Target, the Pdu/cob regulatory protein PocR of Enterobacteriaceae: MTVKMKKALRYIDAHLSDDLRLEDVASHVYLSPYYFSKLFKKYQGIGFNAWVNRQRMVSARELLCHSGWSIASIARNLGFSQTSYFCKVFRQTYQITPQAYRQQINESSRPPSI

Starting binder, a nanobody: QLQLVESGGGLVQPGGSLRLSCEASGFTFGSEYSYWYRQAPGKQRELVAFIRNWGFKVYADSVKGRFTISRDNAKNTVYLQMNSLRPEDTAIYYCAKHLKYGEGSEPYWGKGTPVTVSS

Computed backbone of the complex, before any changes:
């Protein structure tokens, strides 16, 4: 993995809740958007937008496991303006709804608090 | 062996500021998430903020814009800067860490540091 790609991945992680655009990341690592898009897919195996949503879903699982926050609050904190879209992306990623996932965790007796 | 030690709590007037610290000892690499929780008298413990290794941060709505979570990896320490404090922020504040290895792991909790906001 190149130095530029590692720098891009760190930038993406730090800005996951922002309106994160491919051209902003490309500019950060001094590449054209078109070349960066091709390079990103080559090294990561999936496109930029799909990667960003995947990283947001990793954090979503953490919040579902370790917070008592509503699904809407979790979605908002991860940069989703619509809770329904968050739930759709989560189900597409993990083949389970956010609510059902939280219920499974709670039934497995691993509360993050109390 | 594994310990989290919170410090920096105390009594402060409304509008004041405090900086909480959580120093970890005995932990190795692999903990991607550090958390601050709080528990007010008679209430359930609630998540205040968390931070990922590379700087992604999430805040409870009630503290957004007033609290800032940060970490110093060289000191293995996580901070919570609390500004514009309100009486409803009165609670015992707990630091927590989860190891990344599966859902069967218990979180590691600190002992807590009390924060009282009153005039």
């Amino acid at each position: 993995m190149t130095v530029k790609m590692k720098k891009a991945l760190r930038y993406i992680d730090a800005h996951l809740s922002d309106d994160l655009r491919l051209e902003d990341v490309a500019s950060h690592v001094y590449l054209s958007p078109y070349y960066f898009s091709k390079l990103f897919k080559k090294y990561q195996g999936i496109g930029f937008n799909a990667w960003v949503n995947r990283q947001r879903m990793v954090s979503a699982r953490e919040l579902l496991c370790h917070s008592g926050w509503s699904i809407a609050s979790i979605a908002r904190n991860l940069g989703f303006s619509q809770t329904s879209y968050f739930c759709k992306v989560f189900r597409q990623t993990y083949q389970i709804t956010p609510q059902a996932y939280r219920q499974q965790i709670n039934e497995s007796s691993r509360p993050p608090s109390i | 062996q594994l310990q989290l030690v919170e410090s920096g709590g105390g009594l402060v007037q409304p509008g004041g500021s405090l900086r909480l610290s959580c120093e970890a000892s005995g932990f190795t690499f692999g903990s991607e998430y550090s958390y601050w929780y709080r528990q007010a008298p008679g209430k359930q413990r609630e998540l205040v903020a968390f931070i990922r290794n590379w700087g992604f941060k999430v805040y409870a709505d009630s503290v957004k814009g007033r609290f800032t979570i940060s970490r110093d990896n060289a000191k293995n320490t996580v901070y919570l800067q609390m500004n514009s404090l309100r009486p409803e922020d009165t609670a015992i504040y707990y630091c927590a860490k989860h190891l990344k290895y599966g859902e069967g792991s218990e979180p590691y909790w600190g002992k807590g540091t009390p924060v009282t906001v009153s005039s």

The site lay mostly on PocR helices, with residues here numbered sequentially along each chain rather than by an antibody scheme. The binder's CDR2 covered target Asp13 and a largely nonpolar surface formed by Leu16, Leu63, Trp69 and Leu78. CDR1 met target Glu62, CDR3 reached His66, and the framework contacted His66, Trp69, Arg76 and Asn77. All structures and outcomes were computed, and none was measured in an experiment. Each mutant was built on and compared with the working design, meaning the best sequence so far.

The first mutant, F56Y, altered a CDR2 phenylalanine that rested against target Asp13, Leu16, Ser17 and Leu78. With F56Y in place, predicted binding fell sharply. The complex could not be modelled reliably, so there were no new contacts to inspect. Tyrosine adds only a hydroxyl, which suggested that this spot had little room for an extra polar group.

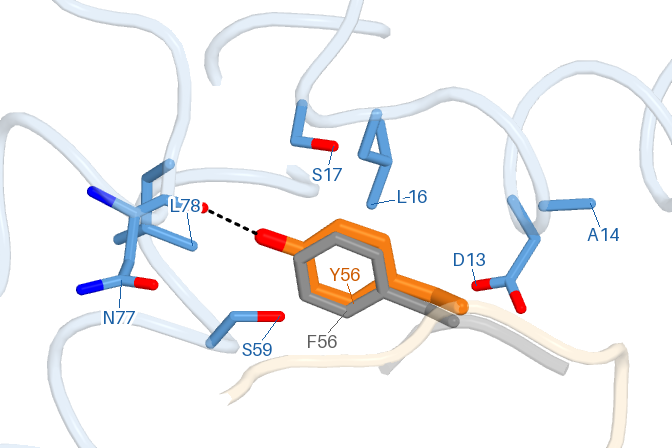
F56Y is shown near target Asp13, Leu16, Ser17 and Leu78, with the old side chain gray, the new one orange and target residues blue. Here and below, any dashes link polar atoms that lie close in one sampled model; a bond that most other predictions lack is treated as absent in the text.

Y35S+F56S replaced the same ring together with CDR1 Tyr35, which hydrogen-bonded to target Glu62. Computed affinity turned out lower, and no dependable binding geometry emerged. Serine was probably too short to stand in for these rings, although the cost could not be divided between the substitutions.

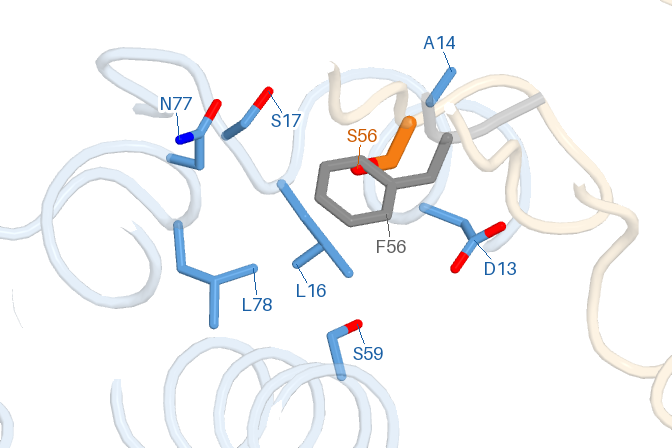
F56S is shown among target Asp13, Leu16, Ser17 and Leu78.

Y33R+F56T changed CDR1 Tyr33, which lay against target Glu62, and again removed Phe56 from the target's leucines. The pair greatly weakened predicted binding and left the nanobody's placement uncertain. Lost nonpolar packing was a plausible cause, but this mutant alone could not establish it.

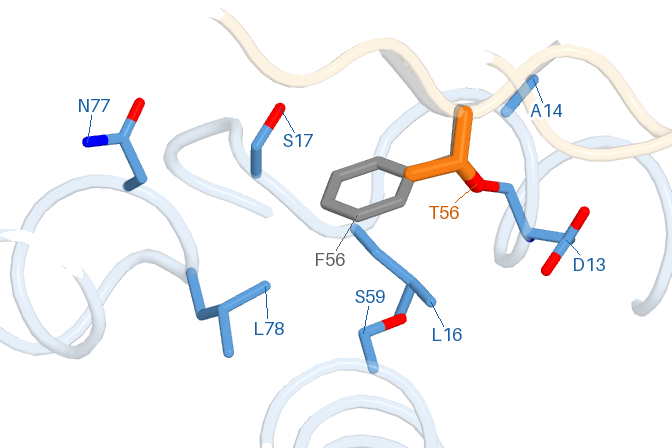
F56T is shown beside target Leu16, Ser17 and Leu78.

H98N replaced a CDR3 histidine that leaned on target His66. This mutant seemed, in the model, to bind about as strongly as the working design. Asn98 hydrogen-bonded to target Glu62 and His66, and binder Pro107 settled against His66. New hydrogen bonds may bring little net gain, because polar groups must give up water to form them.

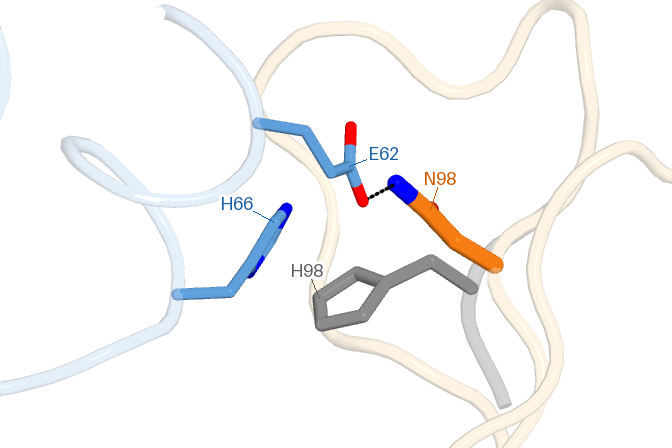
H98N is shown with target Glu62 and His66.

Y33R then came alone, removing the ring beside target Glu62. With it in place, predicted binding stayed level. Arg33 kept the contact and added a salt bridge to Glu62, while target Asn77 traded its hydrogen bond with binder Lys64 for one with the Tyr59 backbone. The bridge may merely have compensated for the ring. This result also pointed to F56T as the main liability in the earlier pair.

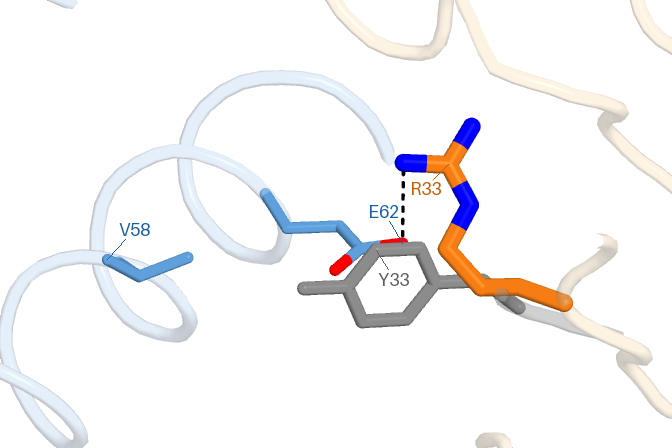
Y33R is shown near target Val58 and Glu62.

R52L removed a CDR2 arginine that formed a salt bridge with target Asp13 and a hydrogen bond with Ser59. Modelled affinity came out far lower, with no trustworthy pose. Leucine can make neither interaction, and it probably left the aspartate without a partner for its charge.

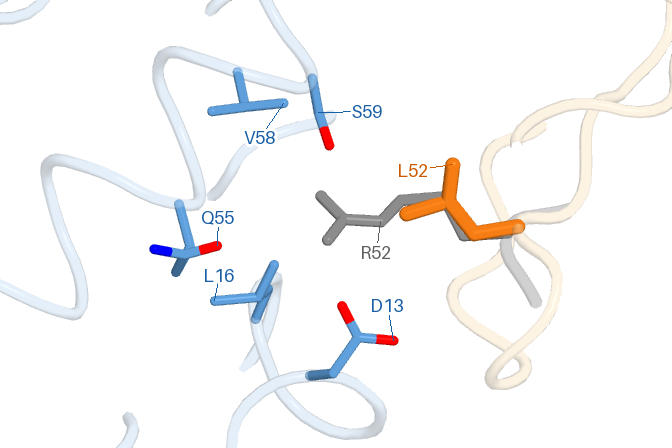
R52L is overlaid on the earlier design's pose, near target Asp13, Gln55 and Ser59.

W54T+E103L changed CDR2 Trp54, which covered target Leu9, Arg10 and Asp13, and CDR3 Glu103, which grazed target Ile105. The pair had no appreciable effect on computed binding. Thr54 sat against Asp13 and hydrogen-bonded to it, Leu103 only brushed target Cys65 and Tyr101, and binder Arg52 lost its bond to Ser59. A small polar contact apparently could substitute for the broad ring.

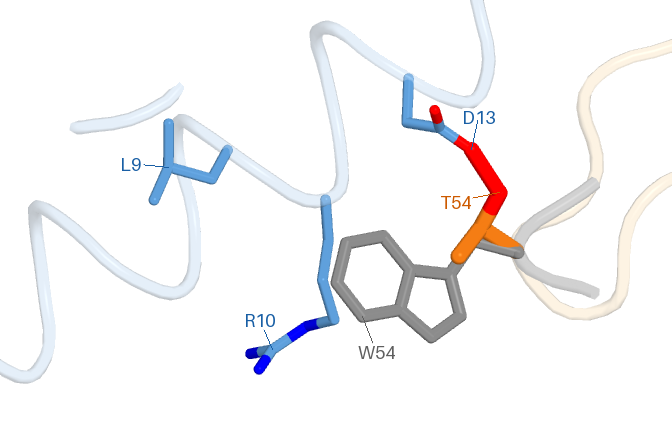
W54T is shown against target Leu9, Arg10 and Asp13.

W54S+S105L took the same tryptophan off that helix and changed CDR3 Ser105, which had no stable target contact. The mutant was predicted to bind about as well as the working design. Ser54 also hydrogen-bonded to Asp13, again suggesting compensation by a hydroxyl. Leu105 skimmed target His66, while binder Phe56 and His98 lost their packing against Asp13 and His66, respectively.

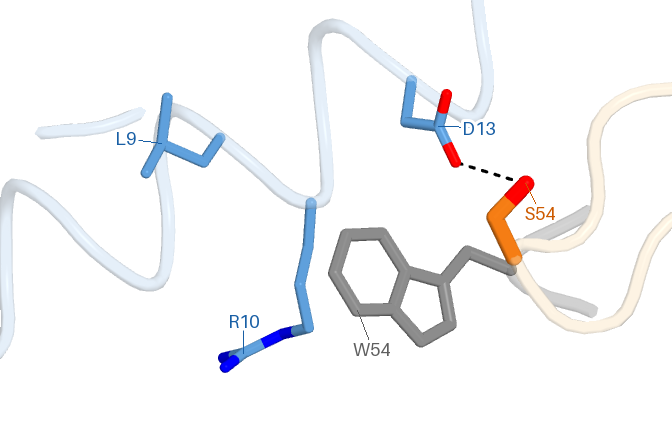
W54S is shown with target Leu9, Arg10 and Asp13.

G55L added a side chain to a CDR2 glycine that lightly touched target Asp13. With leucine there, expected binding fell, and the complex was poorly defined. The loop may have needed glycine's small size or backbone freedom to approach the helix.

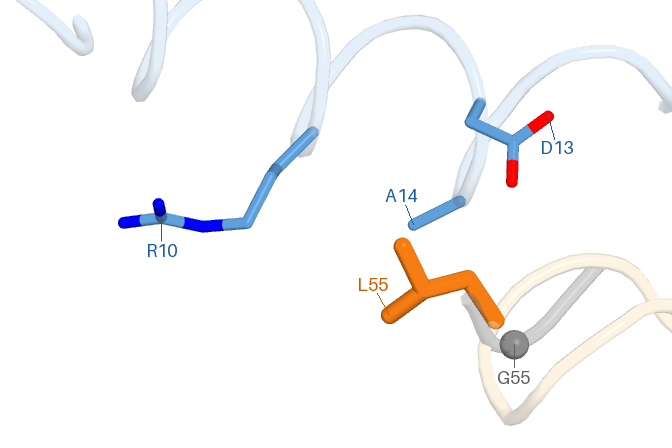
G55L is shown near target Arg10, Asp13 and Ala14.

Y59R+G104A altered CDR2 Tyr59, at the fringe of target Trp69 and Asn77, and CDR3 Gly104, which just reached target Arg110. Predicted affinity was essentially unchanged. Arg59 remained peripheral, Ala104 met target Ile105, and binder Lys64 lost its hydrogen bond to Asn77. These small shifts may have cancelled out.

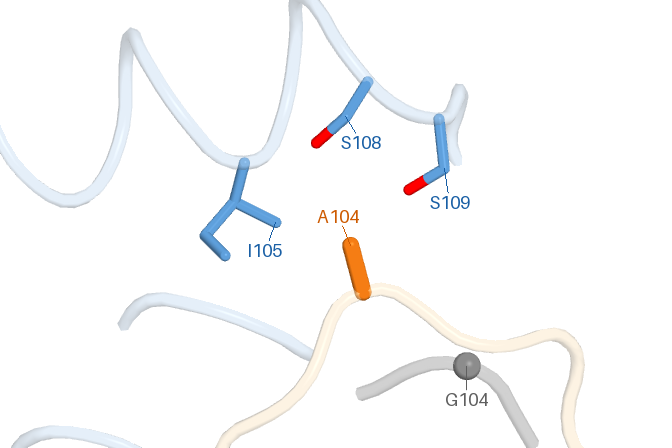
G104A is shown near target Ile105, Ser108 and Ser109, with the old binder overlaid on the new pose.

R52Y returned to the arginine that held target Asp13 and Ser59. It weakened modelled binding, and no convincing arrangement of the chains was found. Tyrosine can donate a hydrogen bond but has no positive charge, so this result and R52L both suggested that the salt bridge mattered.

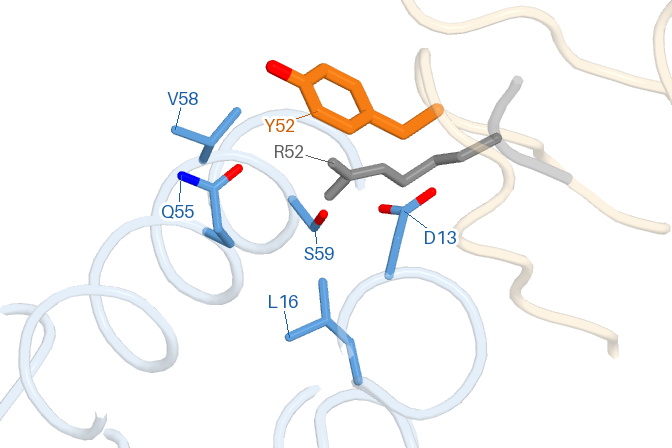
R52Y is shown among target Asp13, Leu16 and Ser59.

N53E+G104S changed CDR2 Asn53, which made no consistent target contact, and the glycine at the edge of target Arg110. In the prediction, this mutant appeared to bind more strongly, and it replaced the starting sequence as the working design. Neither Glu53 nor Ser104 steadily touched PocR, so the contacts did not explain the gain, and neither substitution could be credited alone.

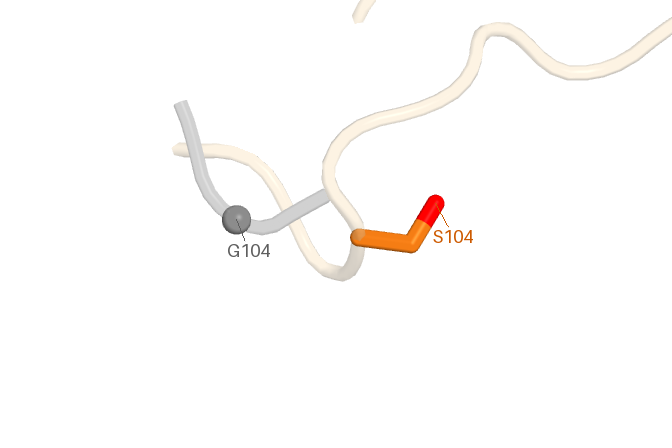
G104S is shown with the old binder overlaid on the new pose and no target residue close enough to draw.

Y33K+R52Y was made on this new background, where Tyr33 hydrogen-bonded to target Ser59 and lay against Glu62, and Arg52 paired with Asp13. With both substitutions, computed binding dropped steeply, and the interface could not be resolved. Loss of the salt bridge probably contributed, as before, but the share of Y33K remained unknown.

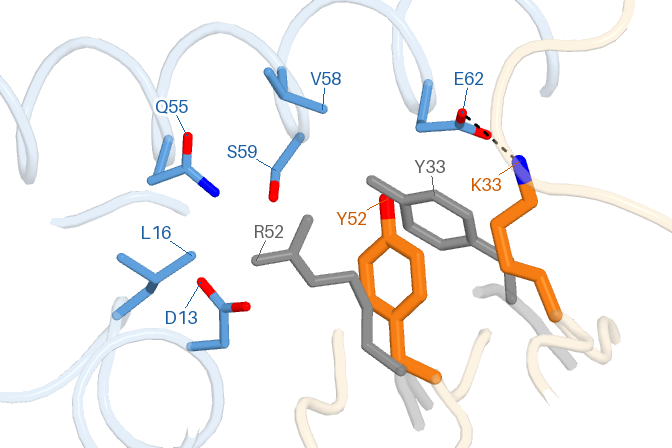
Y33K+R52Y is shown with target Asp13, Ser59 and Glu62.

P107L replaced a CDR3 proline that had no persistent contact with PocR. Predicted affinity turned out higher, and the substitution joined the working design. Leu107 packed against target His66, suggesting that the longer nonpolar side chain reached surface that proline had not held consistently.

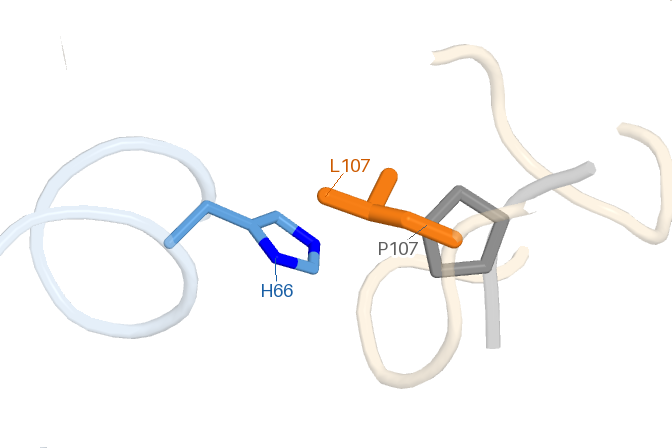
P107L is shown beside target His66.

V58A shortened a CDR2 valine that sat against target Trp69 and Asn77. It greatly improved predicted binding and was carried forward. Ala58 kept both contacts and also touched target Leu63. Binder Phe50 gained packing against Glu62, and Arg52 gained contact with Leu16 and a hydrogen bond to Gln55, although His98 no longer rested on His66. The smaller side chain may have let CDR2 seat more closely.

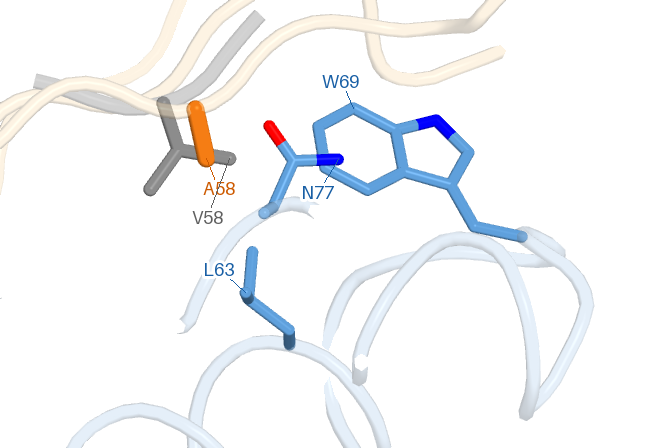
V58A is shown among target Leu63, Trp69 and Asn77.

F56R replaced the phenylalanine that now lay against target Leu16, Asn77 and Leu78 while its backbone hydrogen-bonded to Asp13. The mutant was computed to bind far less strongly than the working design, and it yielded no credible pose. Burying a charge among leucines was probably costly, consistent with the losses in every mutant that made this position more polar.

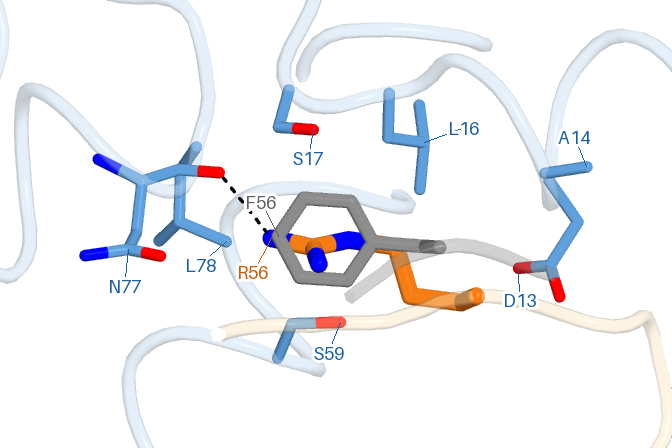
F56R is shown near target Asp13, Leu16, Asn77 and Leu78.

The best design overall carried N53E+V58A+G104S+P107L. Its interface was modelled with confidence, and it was predicted to bind far better than the starting nanobody.

Final sequence: QLQLVESGGGLVQPGGSLRLSCEASGFTFGSEYSYWYRQAPGKQRELVAFIREWGFKAYADSVKGRFTISRDNAKNTVYLQMNSLRPEDTAIYYCAKHLKYGESSELYWGKGTPVTVSS

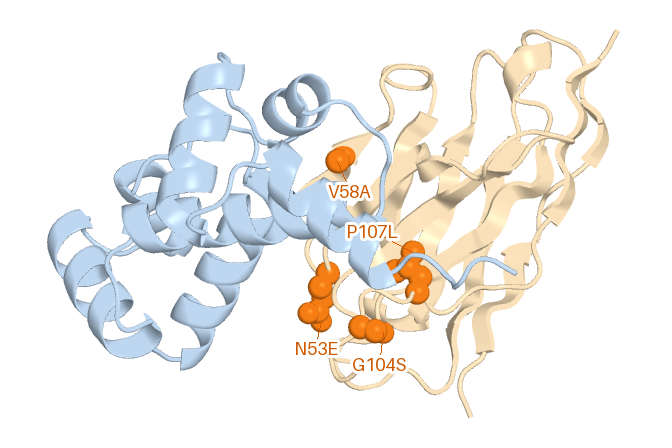
The final complex is shown with the target pale blue, the binder pale orange and the substituted side chains as orange spheres.

Taken together, the predictions favored a binder anchored through CDR2, with a positive Arg52 facing target Asp13, a nonpolar Phe56 against Leu16 and Leu78, and a compact Gly55 in the loop between them. They preferred a small alanine at binder position 58, beside target Leu63 and Trp69, and a leucine at 107 against His66. Binder Glu53 and Ser104 helped as a pair for unexplained reasons. Around this core, binder Tyr35 and Tyr37 hydrogen-bonded to target Glu62 and the His66 backbone, Leu47, Phe50 and Ala60 supplied packing, and Asp61 paired with target Arg76, though none was tested alone.

Binder positions 33, 54 and 98 accepted certain polar replacements without a predicted gain. The changes to avoid were removing the charge at 52, adding bulk at 55, and putting a polar or charged side chain at 56, even one as similar to phenylalanine as tyrosine.